# Shaping a nanobody against a TonB C-terminal domain

The target is a TonB C-terminal domain-containing protein from Myxococcota, and the sequence used here may be just one domain of it.

Target sequence: MSKARPARLIWPKRTAETDQGTLVVLILSVDHDGFVTGVRRKGGSPRRRDEQAADAAWKFRYDPARDHDGRPIASKVDQPVVVL

The site combines a strand, running from Thr37 to Arg41, with a helical surface bearing Asp50, Glu51, Ala54, Asp55, Trp58 and Lys59. Phe35 and Val36 lie in the loop leading into the strand. The binder is a nanobody of 125 residues.

Starting design: QVQLQESGGGLVQAGGSLRLSCAASGGTSKLSAMGWFRQAPGKEREFVAASVWSGGNTYYADSVRGRFTISRDNAKNTVYLEMNSLKPEDTAVYYCAADNSLIFWVGEPDDYQFWGQGTQVTVSS

Predicted starting complex, target first:
Amino acid sequence: MSKARPARLIWPKRTAETDQGTLVVLILSVDHDGFVTGVRRKGGSPRRRDEQAADAAWKFRYDPARDHDGRPIASKVDQPVVVL
Amino acid sequence: QVQLQESGGGLVQAGGSLRLSCAASGGTSKLSAMGWFRQAPGKEREFVAASVWSGGNTYYADSVRGRFTISRDNAKNTVYLEMNSLKPEDTAVYYCAADNSLIFWVGEPDDYQFWGQGTQVTVSS
């Protein structure tokens, strides 16, 4: 079984870390087609910055997780998002 | 307080079509999502379809994909469910659901804050 991996919006944008934003970690449900089907906050109650992070997360696309036969499956992903 | 009003249910022959509407009124909230759940007698409420504002995505239960279409009119705060190729197993009370947060799972009824009273859809064989 392999975990879902981001296909969009993460890899080419990595740069040196800065203090200009706030890190929010979301728990995303990702379907077998790589689309986000749910967003929850990892830890604590939701806050306004969580809504900004969630808005970005609904636009993400993933290479889905796969079972031992290589078939795509739904999974959960811990996804950090920086909000300015 | 947001209120949801469904319409368009009824009796239809198998293979037929219905269009459900759900209008949101009251309150000041901007909705982030609207969708449909259904419940047949003796069964748990199940997800049917949802429209999420962010990302512009629509989502469908596997049992209805290809037969049902969800669409929305943001100016009227209204969502529609166009149901085609109806089967007797589609018989249920259909509930409109909505939420004003982007922190939710589309298939989890407990994550939706606002609910309609339901409209009966009966598909005869």

Numbering is sequential along each chain and follows no antibody scheme. The binder's CDR3 loop pairs its backbone with the target strand, while CDR2 meets the helix and the loop. Each round applies one or more swaps to the working design, the best one so far. Every structure and binding outcome described here is computed rather than measured.

## CDR2 and CDR3 around target Trp58

Round 1 makes S54V + F104L. In CDR2, Ser54 hydrogen-bonds to the side chain and backbone of target Asp55. In CDR3, Phe104 pairs its backbone with target Val39, and both binder residues rest against target Trp58. Predicted binding trails far behind that of the working design. The variant has no reliable pose to inspect. Losing the serine hydroxyl or the aromatic ring could be responsible.

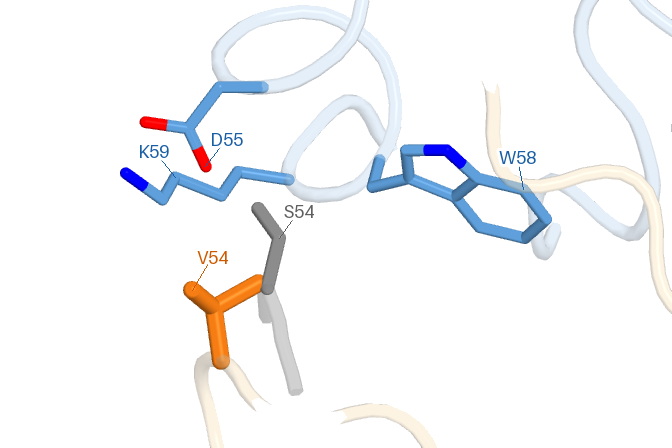
S54V overlaid on the earlier pose, with the old side chain in gray, the new one in orange, and target Asp55, Trp58 and Lys59 in blue. Here and below, any dashes link polar atoms that lie close in one sampled model; the discussion ignores those that don't recur across predictions.

Round 2 makes V106L. Val106 in CDR3 forms a backbone hydrogen bond with target Thr37 and nestles against that residue and Trp58. The swap is classed as strongly affinity-reducing in the prediction, and no convincing complex emerges. Valine branches at its β-carbon, which favors an extended backbone. Leucine branches farther out and may suit this strand pairing less well.

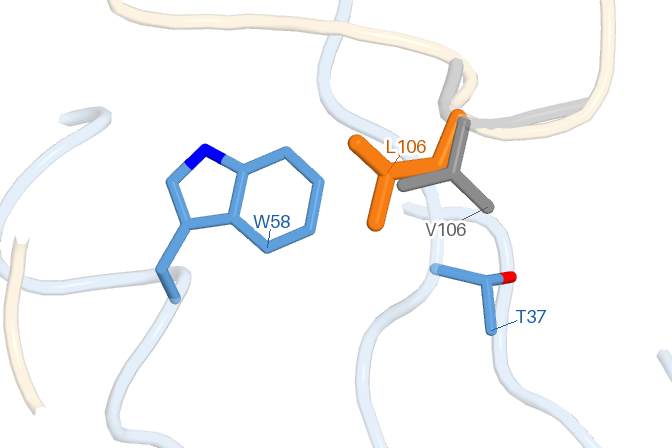
V106L overlaid on the earlier pose, beside target Thr37 and Trp58.

Round 3 makes Y59R + E108D. Tyr59 in CDR2 hydrogen-bonds to the backbone of target Val36 and lies against Val36, Thr37 and Trp58. Glu108 in CDR3 only grazes target Arg40. As modelled, this binder greatly underperforms the working design, and its placement is uncertain. A charged arginine may be a poor substitute for a ring on this fairly nonpolar patch, although E108D could contribute.

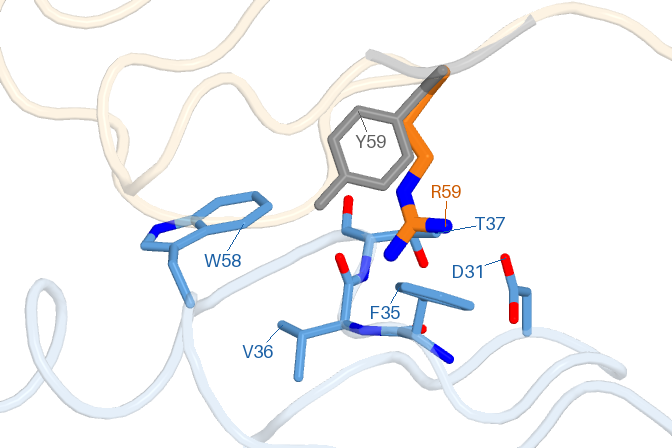
Y59R overlaid on the earlier pose, near target Phe35, Val36, Thr37 and Trp58.

Round 4 makes S54N + I103G. Binder Ser54 bonds to target Asp55, and Ile103 in CDR3 sits against target Val39, Arg40 and Asp50. Versus the working design, the variant is predicted to be much the weaker binder. No dependable pose is found. Glycine removes the side chain and loosens the backbone, a plausible cost that cannot be separated from that of S54N.

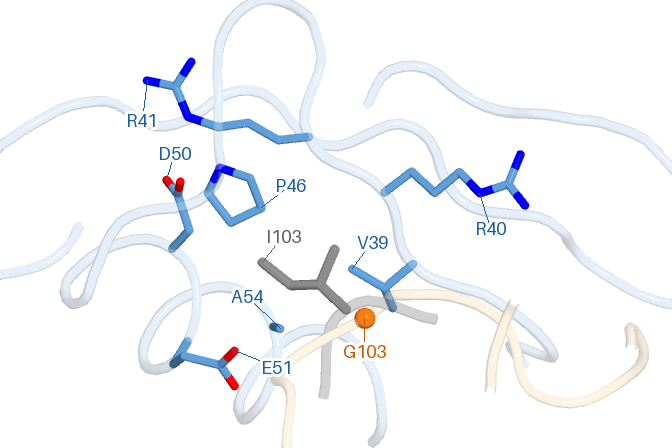
I103G overlaid on the earlier pose, facing target Val39, Arg40 and Asp50.

Round 5 makes V52I + L102Q. Val52 in CDR2 touches target Trp58. Leu102 in CDR3 leans on target Asp55 and Trp58, and its backbone hydrogen-bonds to Glu51 and Trp58. Computed binding falls far short of the working design's, with no trustworthy pose. Either extra bulk or a polar amide could disturb the packing around the target tryptophan.

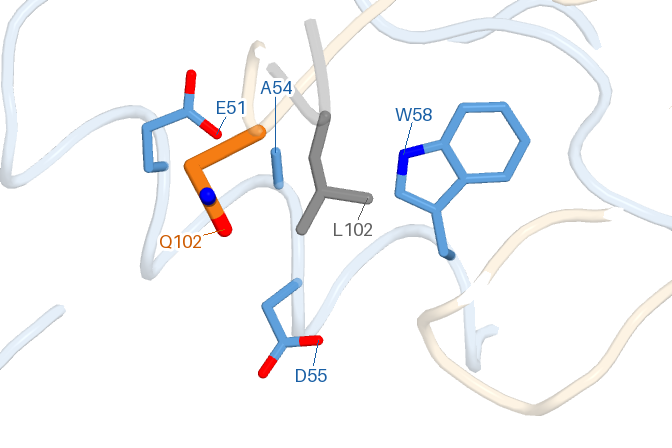
L102Q overlaid on the earlier pose, with target Glu51, Ala54, Asp55 and Trp58.

Round 6 makes I103Y + F104V. Binder Ile103 contacts target Val39, Arg40 and Asp50, while its neighbor Phe104 reaches target Trp58. The prediction classes the pair as sharply affinity-reducing and leaves the binding mode unresolved. Valine may be too short to replace the ring, or tyrosine may fit poorly beside it.

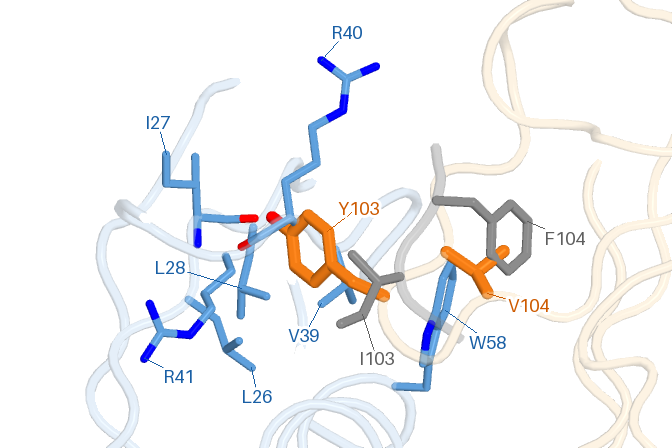
I103Y + F104V overlaid on the earlier pose, among target Val39, Arg40, Arg41 and Trp58.

## CDR2 beside the target loop

Round 7 makes N57R. Asn57 in CDR2 hydrogen-bonds to target Arg61. The resulting binder is predicted to outperform the working design, so N57R is carried forward. Arg57 gives up the hydrogen bond and lies against target Phe35. Arginine's long chain and flat guanidinium group pack well on aromatic rings, which probably explains the gain.

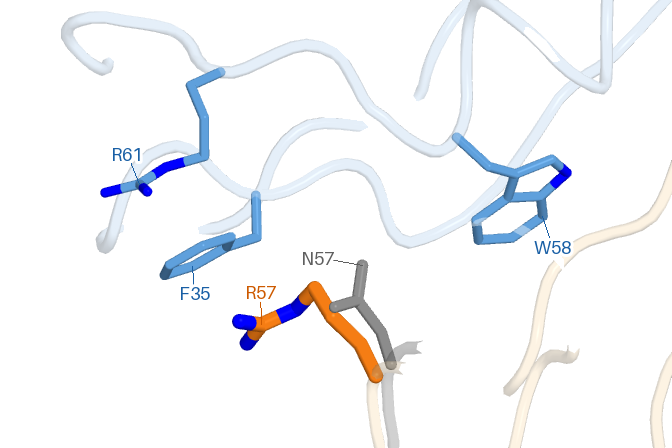
N57R with target Phe35, Trp58 and Arg61.

## Contacts across the strand and helix

Round 8 makes I103G + F104V. These swaps shorten the binder side chains that meet target Val39, Arg40 and Asp50 on one side and Trp58 on the other. Against the working design, the variant is expected to bind far more weakly. Val104 keeps the backbone bond to target Val39 but loses Trp58, and Gly103 scarcely reaches Val39. Binder Ser101 also loses its bond to target Glu51. Backbone pairing seems insufficient without side-chain packing around it.

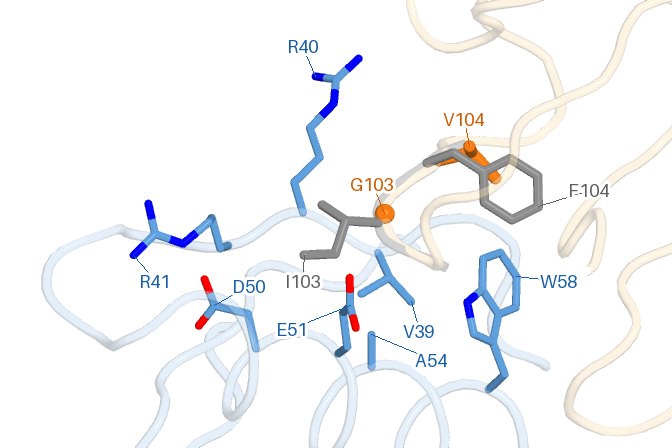
I103G + F104V with target Val39, Arg40, Asp50 and Trp58.

Round 9 makes L102Y + F104Y. Binder Leu102 now rests on target Ala54, Asp55 and Trp58, and binder Phe104 on Trp58. Predicted binding lags far behind that of the working design. Both tyrosines keep their predecessors' contacts, although binder Ile103 loses its packing against target Val39. The larger groups may displace that neighbor, but the contacts do not fully explain so large a drop.

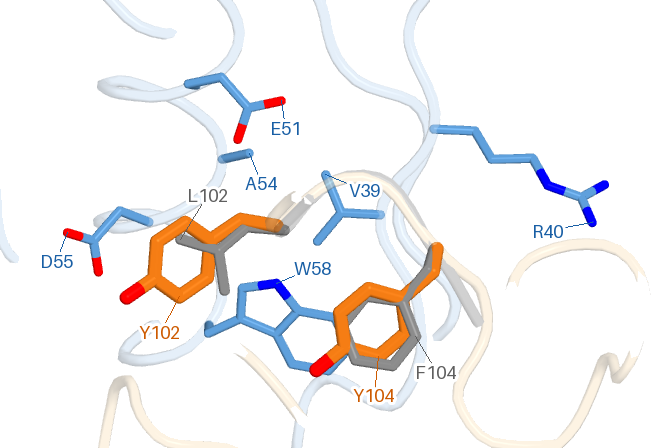
L102Y + F104Y with target Val39, Ala54, Asp55 and Trp58.

Round 10 makes S54T + Y59Q. In CDR2, Ser54 bonds to target Asp55, while Tyr59 covers target Val36, Thr37 and Trp58. The pair is computed to be strongly affinity-reducing, and no settled pose results. Glutamine lacks tyrosine's broad nonpolar face, and threonine's added methyl group may crowd the helix. Either could matter.

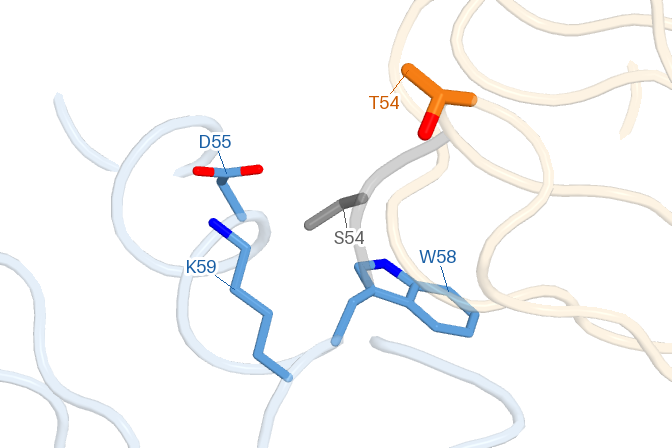
S54T overlaid on the earlier pose, beside target Asp55, Trp58 and Lys59.

Round 11 makes V52M + D111Y. Binder Val52 touches target Trp58, and Asp111 in CDR3 forms a salt bridge with target Arg40. In the prediction, this binder performs far below the working design and cannot be placed reliably. Tyrosine cannot supply the salt bridge, and methionine may be too long for the space beside the tryptophan.

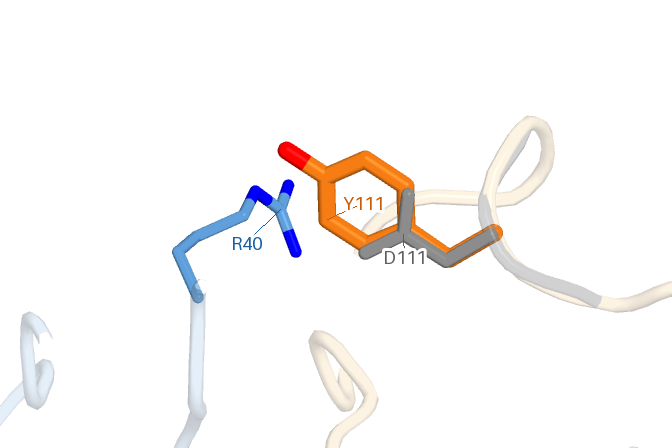
D111Y overlaid on the earlier pose, next to target Arg40.

Round 12 makes S101V. Ser101 in CDR3 hydrogen-bonds to target Glu51. Versus the working design, the variant is modelled as a much weaker binder. Val101 only brushes Glu51, and binder Ser54, Tyr59 and Ile103 lose packing against target Asp55, Trp58 and Asp50, respectively. Placing a branched, nonpolar group beside the carboxylate appears to shift both binder loops.

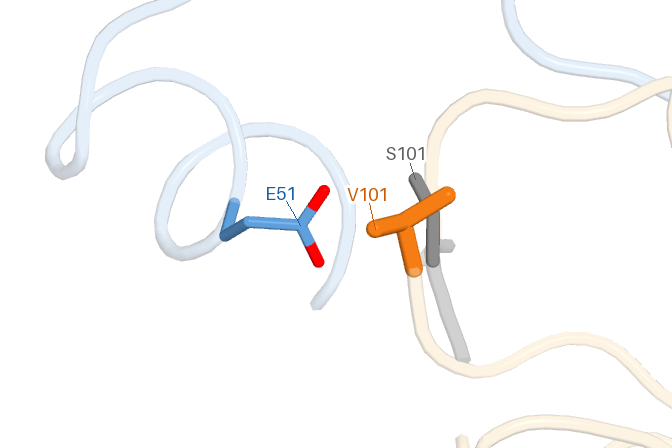
S101V beside target Glu51.

## The surface around target Arg40

Round 13 makes G55A + W105D. Gly55 in CDR2 makes only slight contact with target Trp58 and Lys59. Trp105 in CDR3 spreads over target Ser29, Thr37, Gly38 and Arg40. The pair is predicted to be affinity-enhancing, and both swaps join the working design. Ala55 now presses against target Trp58, while Asp105 keeps contact with target Gly38 and forms a salt bridge with Arg40. The added methyl group, the complementary charge or both could account for the gain.

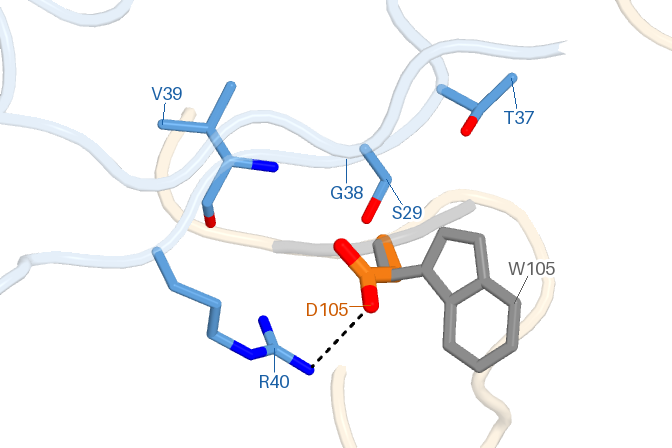
W105D with target Ser29, Thr37, Gly38 and Arg40.

Round 14 makes D99E + I103F. Asp99 in CDR3 has no consistent target contact, whereas binder Ile103 meets target Val39, Arg40 and Asp50. As computed, the binder outperforms the working design, and both swaps are kept. Glu99 likewise finds no lasting partner. Phe103 retains the isoleucine's contacts and adds target Arg41, Glu51 and Ala54.

The surroundings adjust. Binder Ser101 and Leu102 lose their hydrogen bonds to target Glu51, though Leu102 now packs against it. Binder Tyr59 leaves target Trp58, and the backbone of binder Ser54 bonds to target Lys59. A ring filling the space between strand and helix is the likeliest benefit, but no variant separates it from D99E.

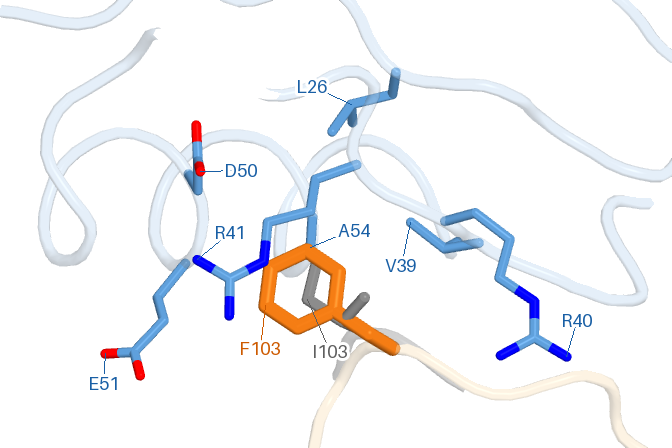
I103F among target Val39, Arg40, Arg41, Asp50, Glu51 and Ala54.

## The start of the target strand

Round 15 makes Y59F + D105G. Binder Tyr59 bonds to the backbone of target Val36 and touches Val36 and Thr37. Binder Asp105 contacts target Gly38, pairs with Arg40 and now also bonds to Ser29. Predicted binding resembles that of the working design, which stays unchanged. Phe59 keeps the packing without the hydrogen bond, and Gly105 hardly meets the target. These polar contacts therefore seem dispensable here, which cautions against crediting round 13 to the salt bridge alone.

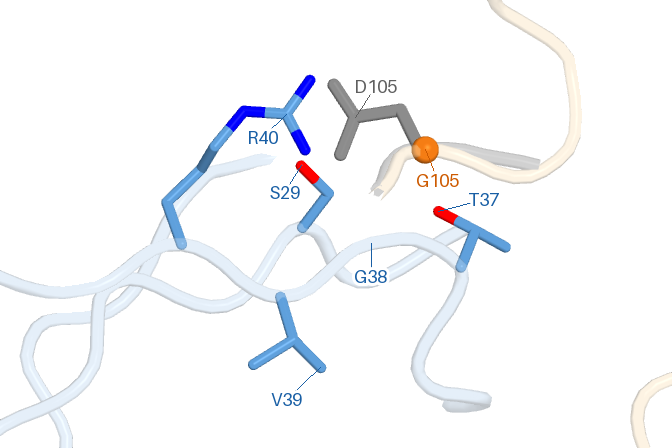
D105G with target Ser29, Thr37, Gly38 and Arg40.

Round 16 makes Y59I + V106I. Binder Tyr59 lies on target Val36 and Thr37, and binder Val106 on target Thr37 and Trp58. The variant is expected to bind about as well as the working design and is not adopted. Ile106 preserves valine's packing and backbone bond. Unlike leucine, it is β-branched, which fits the reading of round 2, although the surrounding design has since changed. Ile59 merely skims target Val36. Two new contacts may compensate: a hydrogen bond from binder Asp62 to target His32, and a salt bridge from binder Arg65 to target Asp33.

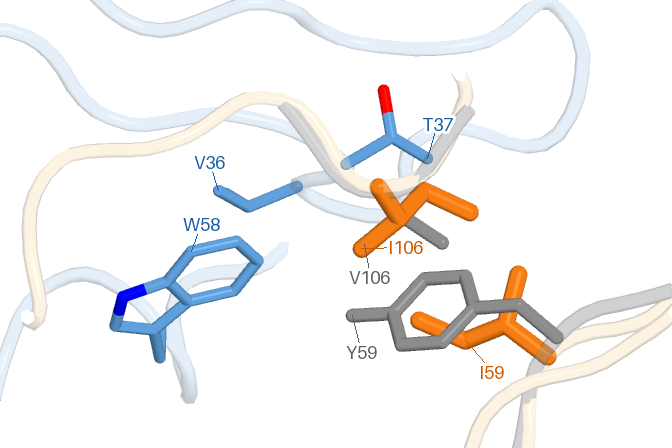
Y59I + V106I with target Val36, Thr37 and Trp58.

## CDR2 against the helix

Round 17 makes S54D. Binder Ser54 hydrogen-bonds to target Asp55, rests on Asp55 and Trp58, and bonds through its backbone to Lys59. Modelled binding is similar to that of the working design, so serine stays. Asp54 keeps the Trp58 and Lys59 contacts but puts a negative charge near target Asp55, while binder Phe103 gains contact with target Arg47. That gain, or the nearby lysine, may offset the repulsion. Serine is apparently not essential here, so the earlier losses involving position 54 may owe much to the accompanying swaps.

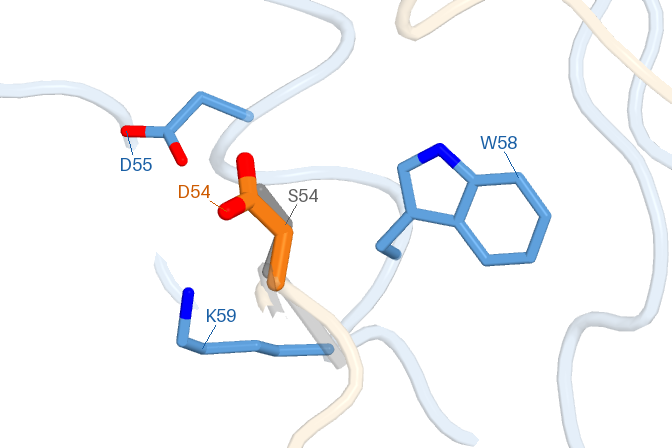
S54D beside target Asp55, Trp58 and Lys59.

## The whole interface

The best design is the one from round 14, carrying G55A + N57R + D99E + I103F + W105D. It is predicted to bind far better than the starting design, and its interface is modelled with confidence.

Final design: QVQLQESGGGLVQAGGSLRLSCAASGGTSKLSAMGWFRQAPGKEREFVAASVWSAGRTYYADSVRGRFTISRDNAKNTVYLEMNSLKPEDTAVYYCAAENSLFFDVGEPDDYQFWGQGTQVTVSS

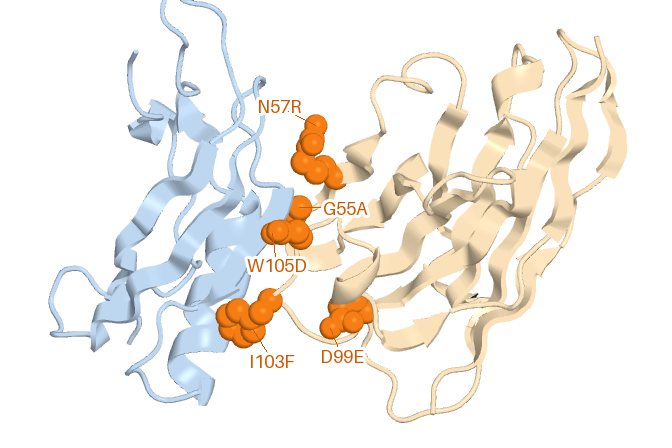
The final complex, with the target in pale blue, the binder in pale orange and the side chains that differ from the start as orange spheres.

The predictions favor a binder that pairs its backbone with the target strand at binder positions 104 and 106 and surrounds target Trp58 with closely fitting side chains. In CDR3, that means Leu102, Phe104 and a β-branched residue at 106, with Phe103 spanning strand and helix. In CDR2, the favored set is compact Val52 and Ala55, serine or aspartate at 54, Arg57 against target Phe35, and an aromatic or nonpolar residue at 59. Binder Asp105 and Asp111 complement target Arg40, although the charge at 105 appears optional.

The clearest swaps to avoid are V106L and S101V, each of which alone causes a large predicted loss. Evidence from paired swaps is less direct, but it argues against replacing binder Leu102, Phe104 or Asp111, enlarging Val52, cutting position 103 back to glycine, or placing a long polar side chain at 59.